# A nanobody on the helices of a NifU domain

The starting design was a 125-residue nanobody that sat against the helical face of its target, a NifU C-terminal domain-containing protein from a Thermoprotei archaeon. All structures here were computed, and every verdict on binding came from a prediction rather than a measurement.

Target: MRPNNCKASYGDRYEKNRASPNIMDALREKIERAIDIYNRYRAPEAIASLISIDNKKVIIKFKGPFCVGCGISDWIEDFKYVLLEEFGMDTEIMELKEVRNEDSRWIIAIFKLLNP

Starting binder: QVQLVETGGGLVQTGGSLRLSCKASGRTSDIAAMGWFRQAPGKERDFVAKIAAYSDYTTYADSVKGRFTISRDNASNMVYLLMNNLKPEDTAVYYCAAATYRIVGGRLRPVFDYWGQGTQVTVSS

Backbone model:
Amino acid sequence: MRPNNCKASYGDRYEKNRASPNIMDALREKIERAIDIYNRYRAPEAIASLISIDNKKVIIKFKGPFCVGCGISDWIEDFKYVLLEEFGMDTEIMELKEVRNEDSRWIIAIFKLLNP
Amino acid sequence: QVQLVETGGGLVQTGGSLRLSCKASGRTSDIAAMGWFRQAPGKERDFVAKIAAYSDYTTYADSVKGRFTISRDNASNMVYLLMNNLKPEDTAVYYCAAATYRIVGGRLRPVFDYWGQGTQVTVSS
Repeated sequence: MRPNNCKASYGDRYEKNRASPNIMDALREKIERAIDIYNRYRAPEAIASLISIDNKKVIIKFKGPFCVGCGISDWIEDFKYVLLEEFGMDTEIMELKEVRNEDSRWIIAIFKLLNP
Repeated sequence: QVQLVETGGGLVQTGGSLRLSCKASGRTSDIAAMGWFRQAPGKERDFVAKIAAYSDYTTYADSVKGRFTISRDNASNMVYLLMNNLKPEDTAVYYCAAATYRIVGGRLRPVFDYWGQGTQVTVSS
């Protein structure tokens, strides 16, 4: 059942659905690519990951040493600029929420999509 | 190191069309965007068009919007500029350029660091 050396044992061999990607799949792909670009250049100081996505907003977690420094919003706005420059996705940062536990601190950022 | 070579320039009449080509070689995996700039005699180099390397998102200068089309073929590392309805004011040396992401003033920004040698486009009246 698990992947191995070319012997994939799955039930529906050829009833592959050729359904077009829905709007949410296309949007998710763009966001995940933006995360990859951001992390390529800002990690390990700031590491972005996707929390949730819908057709109006995207919620991203940012974790790393940047959280204890000055200019936290600049680090979050870099993600906004990646979205704009790579995909033409204009956004507004609606909220930055600092979350903290004993040994870690991260930022939850909510980006409103302005031209989905 | 990225090398860029333009082809396709030449002389064309007003209202005509040309297609410029740019071949990228070297370390192309780090390119964030490809673009075209132009420089008329006695003027500064101006932005014309760009296309993101990770998507099909394109941006155009207002003066060429609707007339010029930038496109990309990733398999061949080619970028094209199709120029339709050319005007005498489009006369310039056209440069292919490539941007990489850099940290500038503490901010993550694409910066055009790699340039071709340029190709002349002349639009006659």

Numbering is sequential along each chain, without an antibody scheme. The binder's CDR2 loop lay around the target's Glu85 to Gly88, where Lys50 formed a salt bridge with Glu85. CDR3 covered the target's Ile37, Tyr41 and Arg42 and brought two arginines to its Asp74 and Asp78. Each variant was made from the running best and compared with it.

## CDR2 and the neighbouring helices

The first variant was Y54F+I103F. The binder's Tyr54 had packed on the target's Arg33 and Ile37 and hydrogen-bonded to Arg40, while Ile103 rested on Arg42. Predicted binding was weaker than that of the starting design. Phe54 kept only Ile37, and Phe103 touched Tyr41 and Arg42, apparently displacing the binder's Leu108 from Arg42. Either that or the missing hydroxyl could have been responsible, and neither edit was kept.

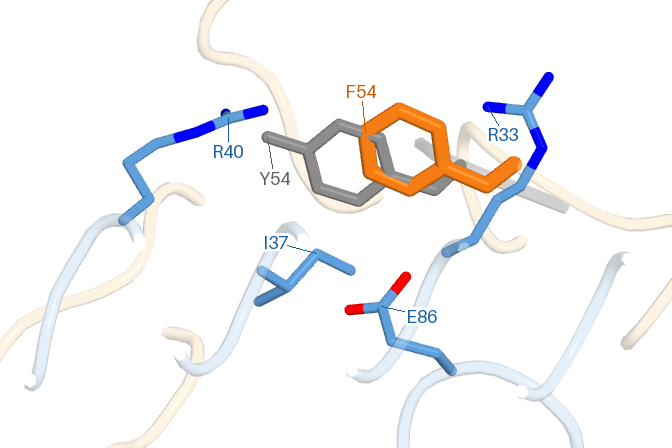
Y54F beside the target's Arg33, Ile37 and Arg40, with the old side chain gray, the new one orange and target residues blue. The close-ups each come from a single predicted structure, whose polar contacts are dashed; the text counts only contacts that most of the models share.

Next came A52Q+D56S. The binder's Ala52 had packed on the target's Glu86, and Asp56 had no regular partner. With both edits, the complex was predicted to be more stable, making this the running best. Gln52 packed on Glu85 and Glu86 and hydrogen-bonded to both, to Glu85 through its backbone. Ser56 stayed clear of the target. A neutral amide plausibly suited the two glutamates, though this variant alone could not divide the credit.

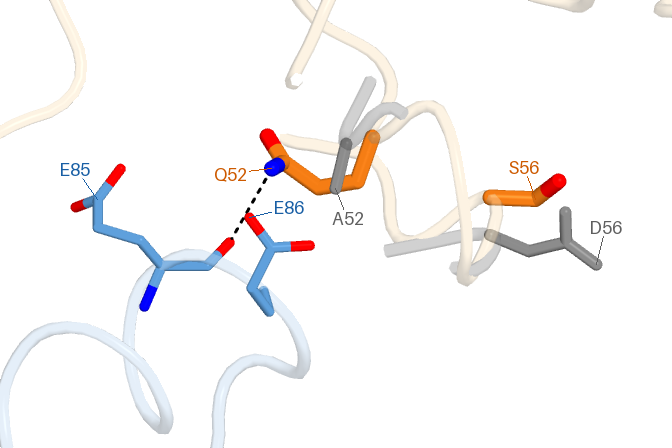
A52Q+D56S with the target's Glu85 and Glu86.

Y54W enlarged a binder ring that by then lay against the target's Arg33 and Phe87. The modelled interface bound better, and Trp54 was carried forward. It packed on Arg33 alone, while the binder's Tyr57 picked up a contact with Glu86. A broad indole can be a good partner for arginine, although the contacts did not clearly explain the gain.

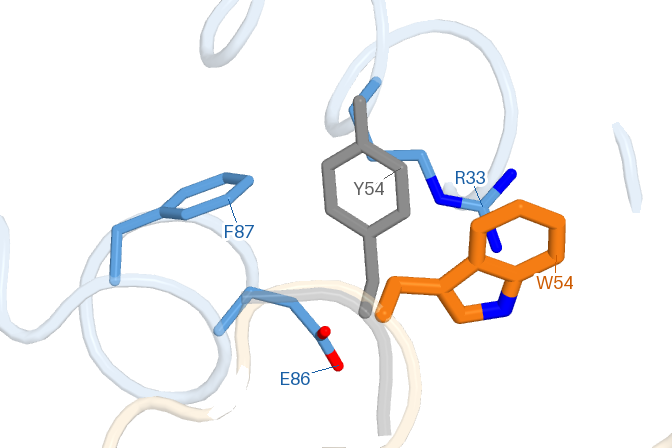
Y54W near the target's Arg33, Glu86 and Phe87.

Q52A removed the binder glutamine that packed on the target's Glu85 and Glu86 and hydrogen-bonded to Glu86. The edit seemed to diminish predicted affinity. Ala52 only packed on Glu86, and new polar contacts from CDR3 did not compensate. Because Ser56 remained in place, this showed that Gln52 contributed in its own right, probably through its reach and hydrogen bonding.

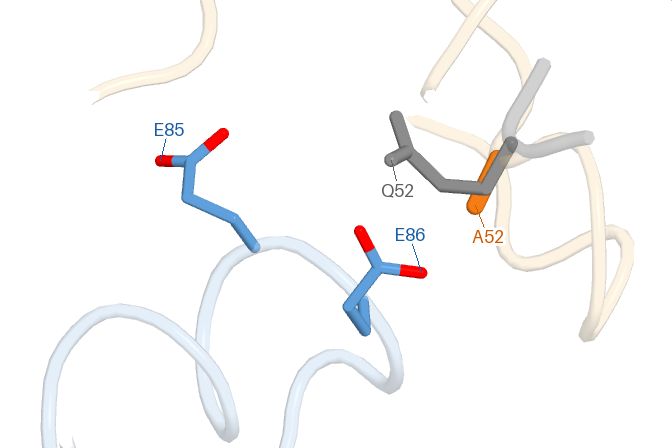
Q52A beside the target's Glu85 and Glu86.

S55K replaced a binder serine that hydrogen-bonded to the backbone of the target's Glu86 and packed on Phe87. Computed affinity declined sharply. Lys55 gave up both contacts and formed a salt bridge with the target's Glu29 instead. The long side chain likely could not fit where serine had tucked in, and a new charge pair was a poor trade.

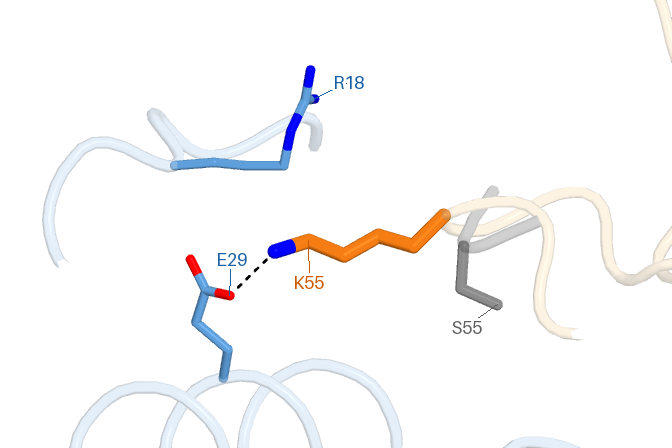
S55K with the target's Arg18 and Glu29, the old binder laid onto the new pose.

## The contacts around Glu86

Y101L changed a CDR3 tyrosine that spanned the target's Ile37, Tyr41 and Glu86, with a hydrogen bond to the last. Predicted binding was far weaker than that of the running best. Leu101 reached only Tyr41, and the binder's Arg109 lost its salt bridge with Asp78. Tyrosine appeared to tie two target helices together, using a ring and a hydroxyl that leucine could not supply.

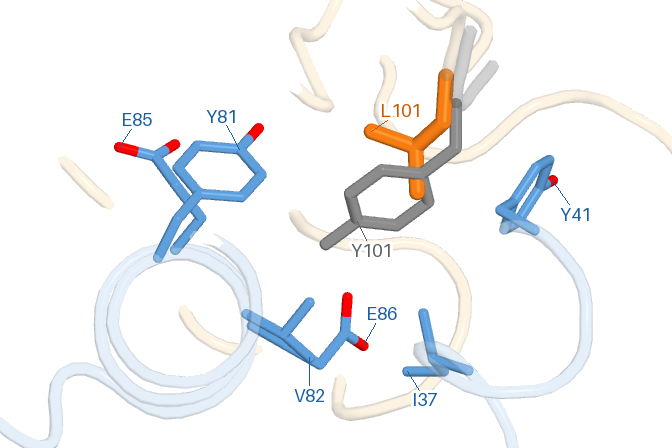
Y101L among the target's Ile37, Tyr41, Val82 and Glu86.

Q52A+F112Y again took the binder's Gln52 away from the target's Glu85 and Glu86, and also altered Phe112, which had no lasting target contact. The complex was expected to be less stable. Ala52 merely touched Glu86, and Tyr112 found no partner. The result echoed Q52A alone, so losing the glutamine was the simplest explanation.

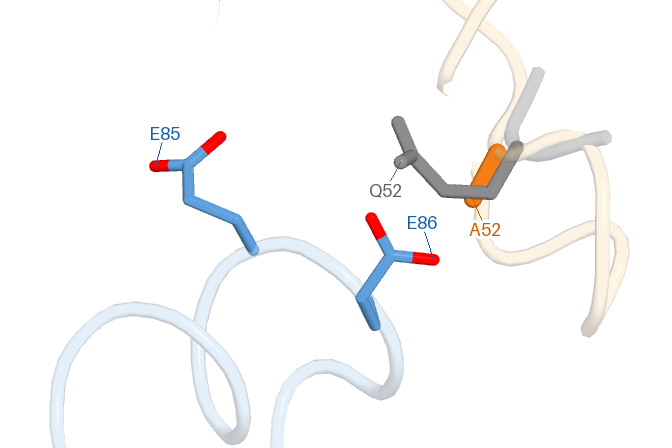
Q52A, from Q52A+F112Y, with the target's Glu85 and Glu86.

Y57F took the hydroxyl off a binder ring lying across the target's Glu86, Phe87 and Gly88. In the model, the interface bound about as well as before. Phe57 held the same contacts, suggesting that the ring did the work at this helix end. The running best kept Tyr57.

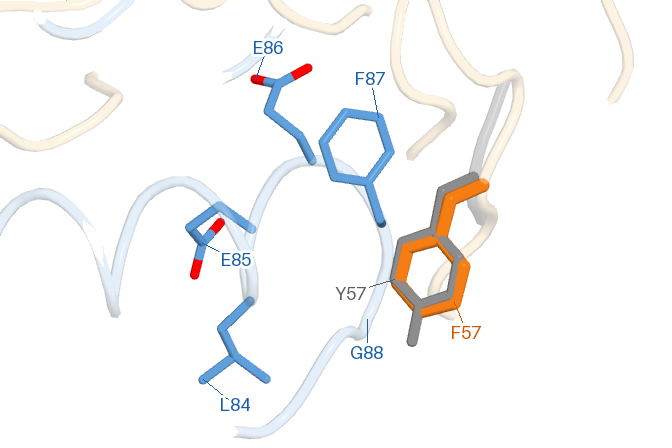
Y57F over the target's Glu86, Phe87 and Gly88.

In D30S+S55N, the binder's Asp30 had formed a salt bridge with the target's Arg40, and Ser55 had met the Glu86 backbone and Phe87. The pair seemed to diminish predicted affinity greatly. No reliable binding pose emerged, so the new contacts could not be read. Crowding at position 55 would agree with the lysine result, but the removal of Asp30 could also have mattered.

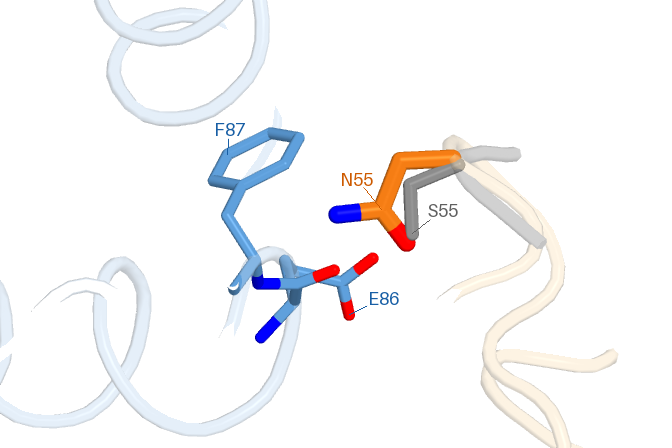
S55N near the target's Glu86 and Phe87, the variant laid onto the earlier design's pose.

R109Y replaced a CDR3 arginine that paired with the target's Asp78 and packed on Tyr81. Predicted affinity declined. Tyr109 made no consistent contact with the target. Arginine had offered both a positive tip for the aspartate and a flexible stem for the ring, and a rigid, neutral side chain apparently replaced neither.

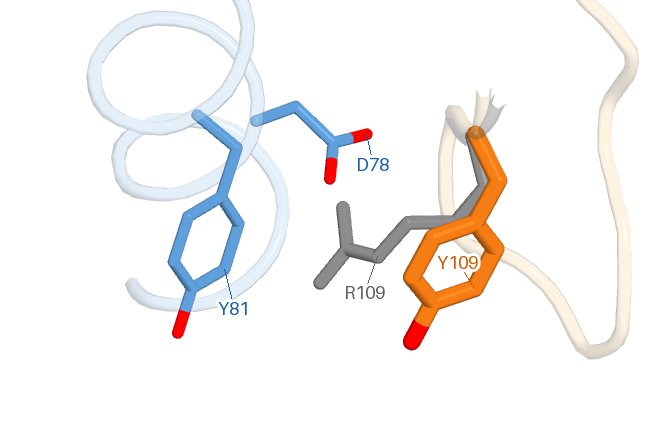
R109Y beside the target's Asp78 and Tyr81.

A32V added bulk to a CDR1 residue that only grazed the target's Glu86. Its computed binding was on par with that of the running best. Val32 remained just as peripheral, so the extra methyl groups probably had little to pack against. Ala32 stayed.

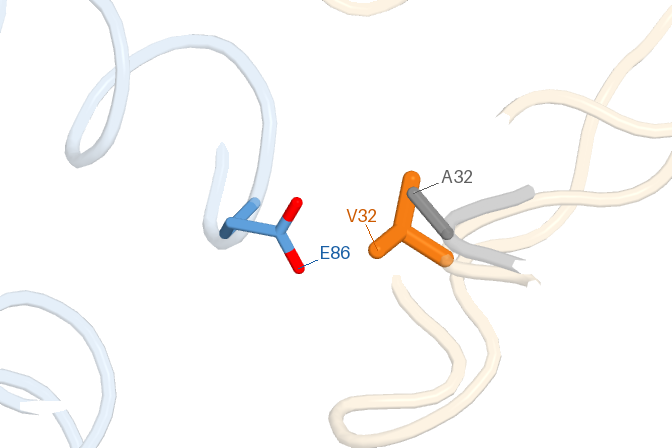
A32V near the target's Glu86.

## CDR3 between Tyr41 and Asp78

W54Y+L108F touched both loops. The binder's Trp54 had packed on the target's Arg33, while Leu108 sat among Tyr38, Tyr41, Arg42 and Asp78, its backbone hydrogen-bonded to Asp78. The complex was predicted to be much less stable. Tyr54 packed on Arg33 and Phe87 and hydrogen-bonded to Glu29. Phe108 touched Ile37, Tyr41, Asp78 and Val82, but the backbone bond was gone. Both edits were suspects, since tyrosine had already trailed tryptophan at position 54.

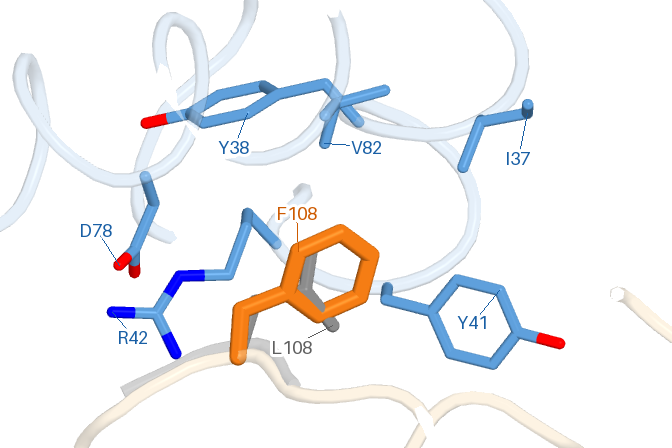
L108F, from W54Y+L108F, among the target's Ile37, Tyr38, Tyr41, Arg42, Asp78 and Val82.

L108F then changed the same leucine on its own, leaving Trp54 in place. The modelled interface bound far worse. Phe108 packed on the target's Tyr41, Asp78 and Val82, again without the backbone bond. The binder's Arg107 also lost its packing on Asp74, and Arg109 its salt bridge with Asp78. The ring probably pushed this stretch of CDR3 out of position, and it was enough by itself to cause a large predicted loss.

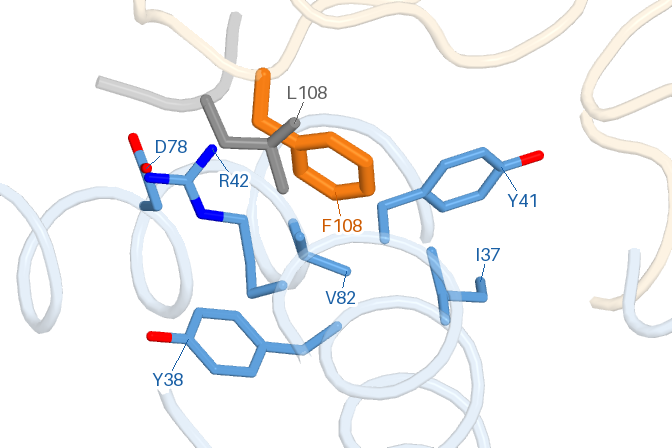
L108F with the target's Tyr38, Tyr41, Arg42, Asp78 and Val82.

W54F+L108Y put phenylalanine in place of the binder's Trp54, on the target's Arg33, and tyrosine in place of Leu108, between Tyr41 and Asp78. This seemed to cut predicted affinity severely, and the model could not settle on a trustworthy pose. A poor fit for another ring at 108 was plausible, although the edit at 54 could not be excluded. The running best stood.

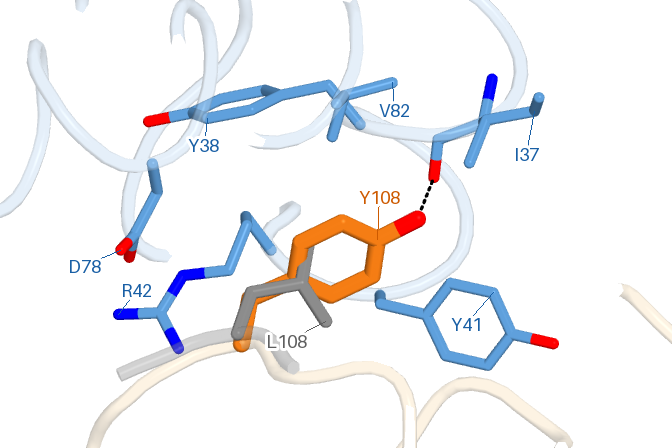
L108Y amid the target's Tyr38, Tyr41, Arg42 and Asp78.

## The loops along Asp78 to Gly88

P110I replaced a CDR3 proline that packed on the target's Glu85. Predicted affinity improved, and this became the running best. Ile110 still packed on Glu85 and added a hydrogen bond from its backbone to Tyr81, while the binder's Gly106 made a backbone bond to Arg42. Proline lacks a backbone NH and restricts the chain, so the gain may have come from freeing the backbone as much as from the new side chain.

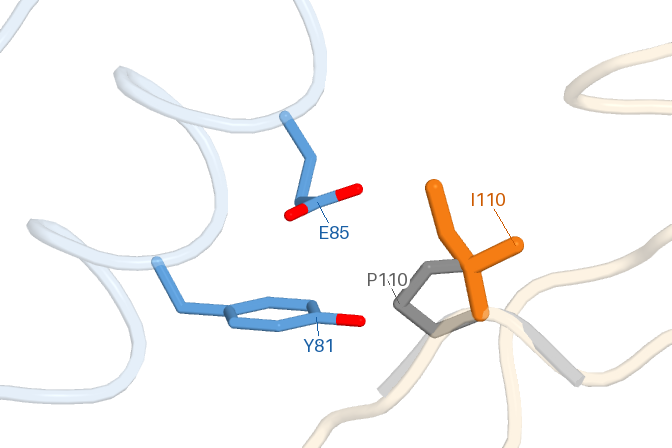
P110I beside the target's Tyr81 and Glu85.

Y57K exchanged the binder ring covering the target's Glu86, Phe87 and Gly88 for a flexible, positive side chain. Binding was computed to be weaker than that of the running best. Lys57 kept Phe87 and Gly88 but lost Glu86, and formed no salt bridge despite the nearby glutamates. Together with Y57F, this suggested that the spot favored a flat surface over a charge.

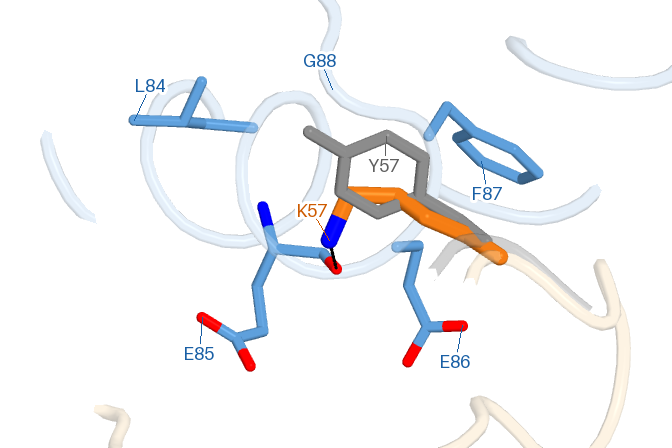
Y57K near the target's Glu86, Phe87 and Gly88.

L108V shortened the binder leucine, which then packed on the target's Tyr41, Arg42 and Asp78 and made the backbone bond to Asp78. The complex was expected to be less stable. Val108 preserved that bond but no longer reached Tyr41, and the binder's Ile110 slipped off Glu85. Valine seemed to underfill a space that the rings had overfilled, though at a smaller cost.

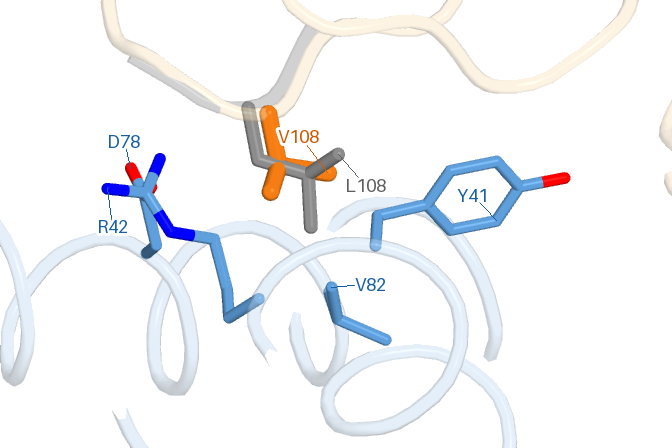
L108V among the target's Tyr41, Arg42, Asp78 and Val82.

## What the target wants

The best design overall carried A52Q+Y54W+D56S+P110I. It was predicted to bind far better than the start, with a confidently modelled interface in which Trp54 packed on the target's Glu29, Arg33 and Phe87.

Final binder: QVQLVETGGGLVQTGGSLRLSCKASGRTSDIAAMGWFRQAPGKERDFVAKIQAWSSYTTYADSVKGRFTISRDNASNMVYLLMNNLKPEDTAVYYCAAATYRIVGGRLRIVFDYWGQGTQVTVSS

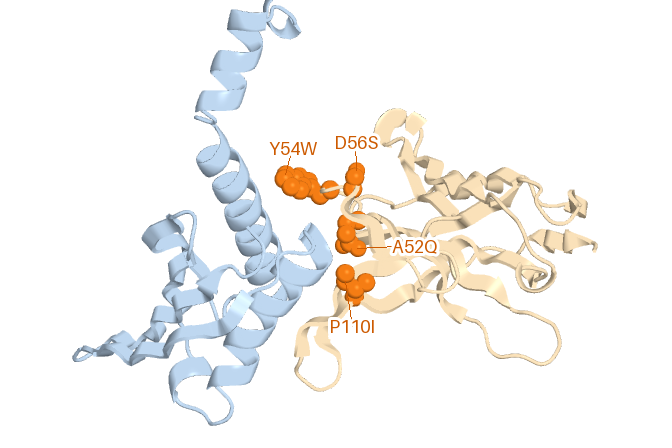
The final complex, with the target pale blue, the binder pale orange and side chains that differ from the start as orange spheres.

In CDR2, the predictions favored glutamine at binder position 52 to hydrogen-bond at the target's Glu85 and Glu86, tryptophan at 54 against Arg33, and a small serine at 55 for the Glu86 backbone. Position 57 did best with a ring, either tyrosine or phenylalanine. Lys50 and Arg107 formed salt bridges but were never varied, and Ser56 was never tested alone.

In CDR3, they favored tyrosine at 101 to link the target's Ile37 and Tyr41 with Glu86, leucine at 108 to fit between Tyr41 and Asp78, and arginine at 109 to pair with Asp78. At 110 they preferred isoleucine, whose backbone could bond to Tyr81.

The predictions argued against lysine at 55 or 57, trimming 52 or 101, removing the charge at 109, and either a ring or a shorter side chain at 108. Although this face of the target was rich in acids, added positive charge did not help where it was tried, and close fit with well-placed hydrogen bonds appeared to count for more.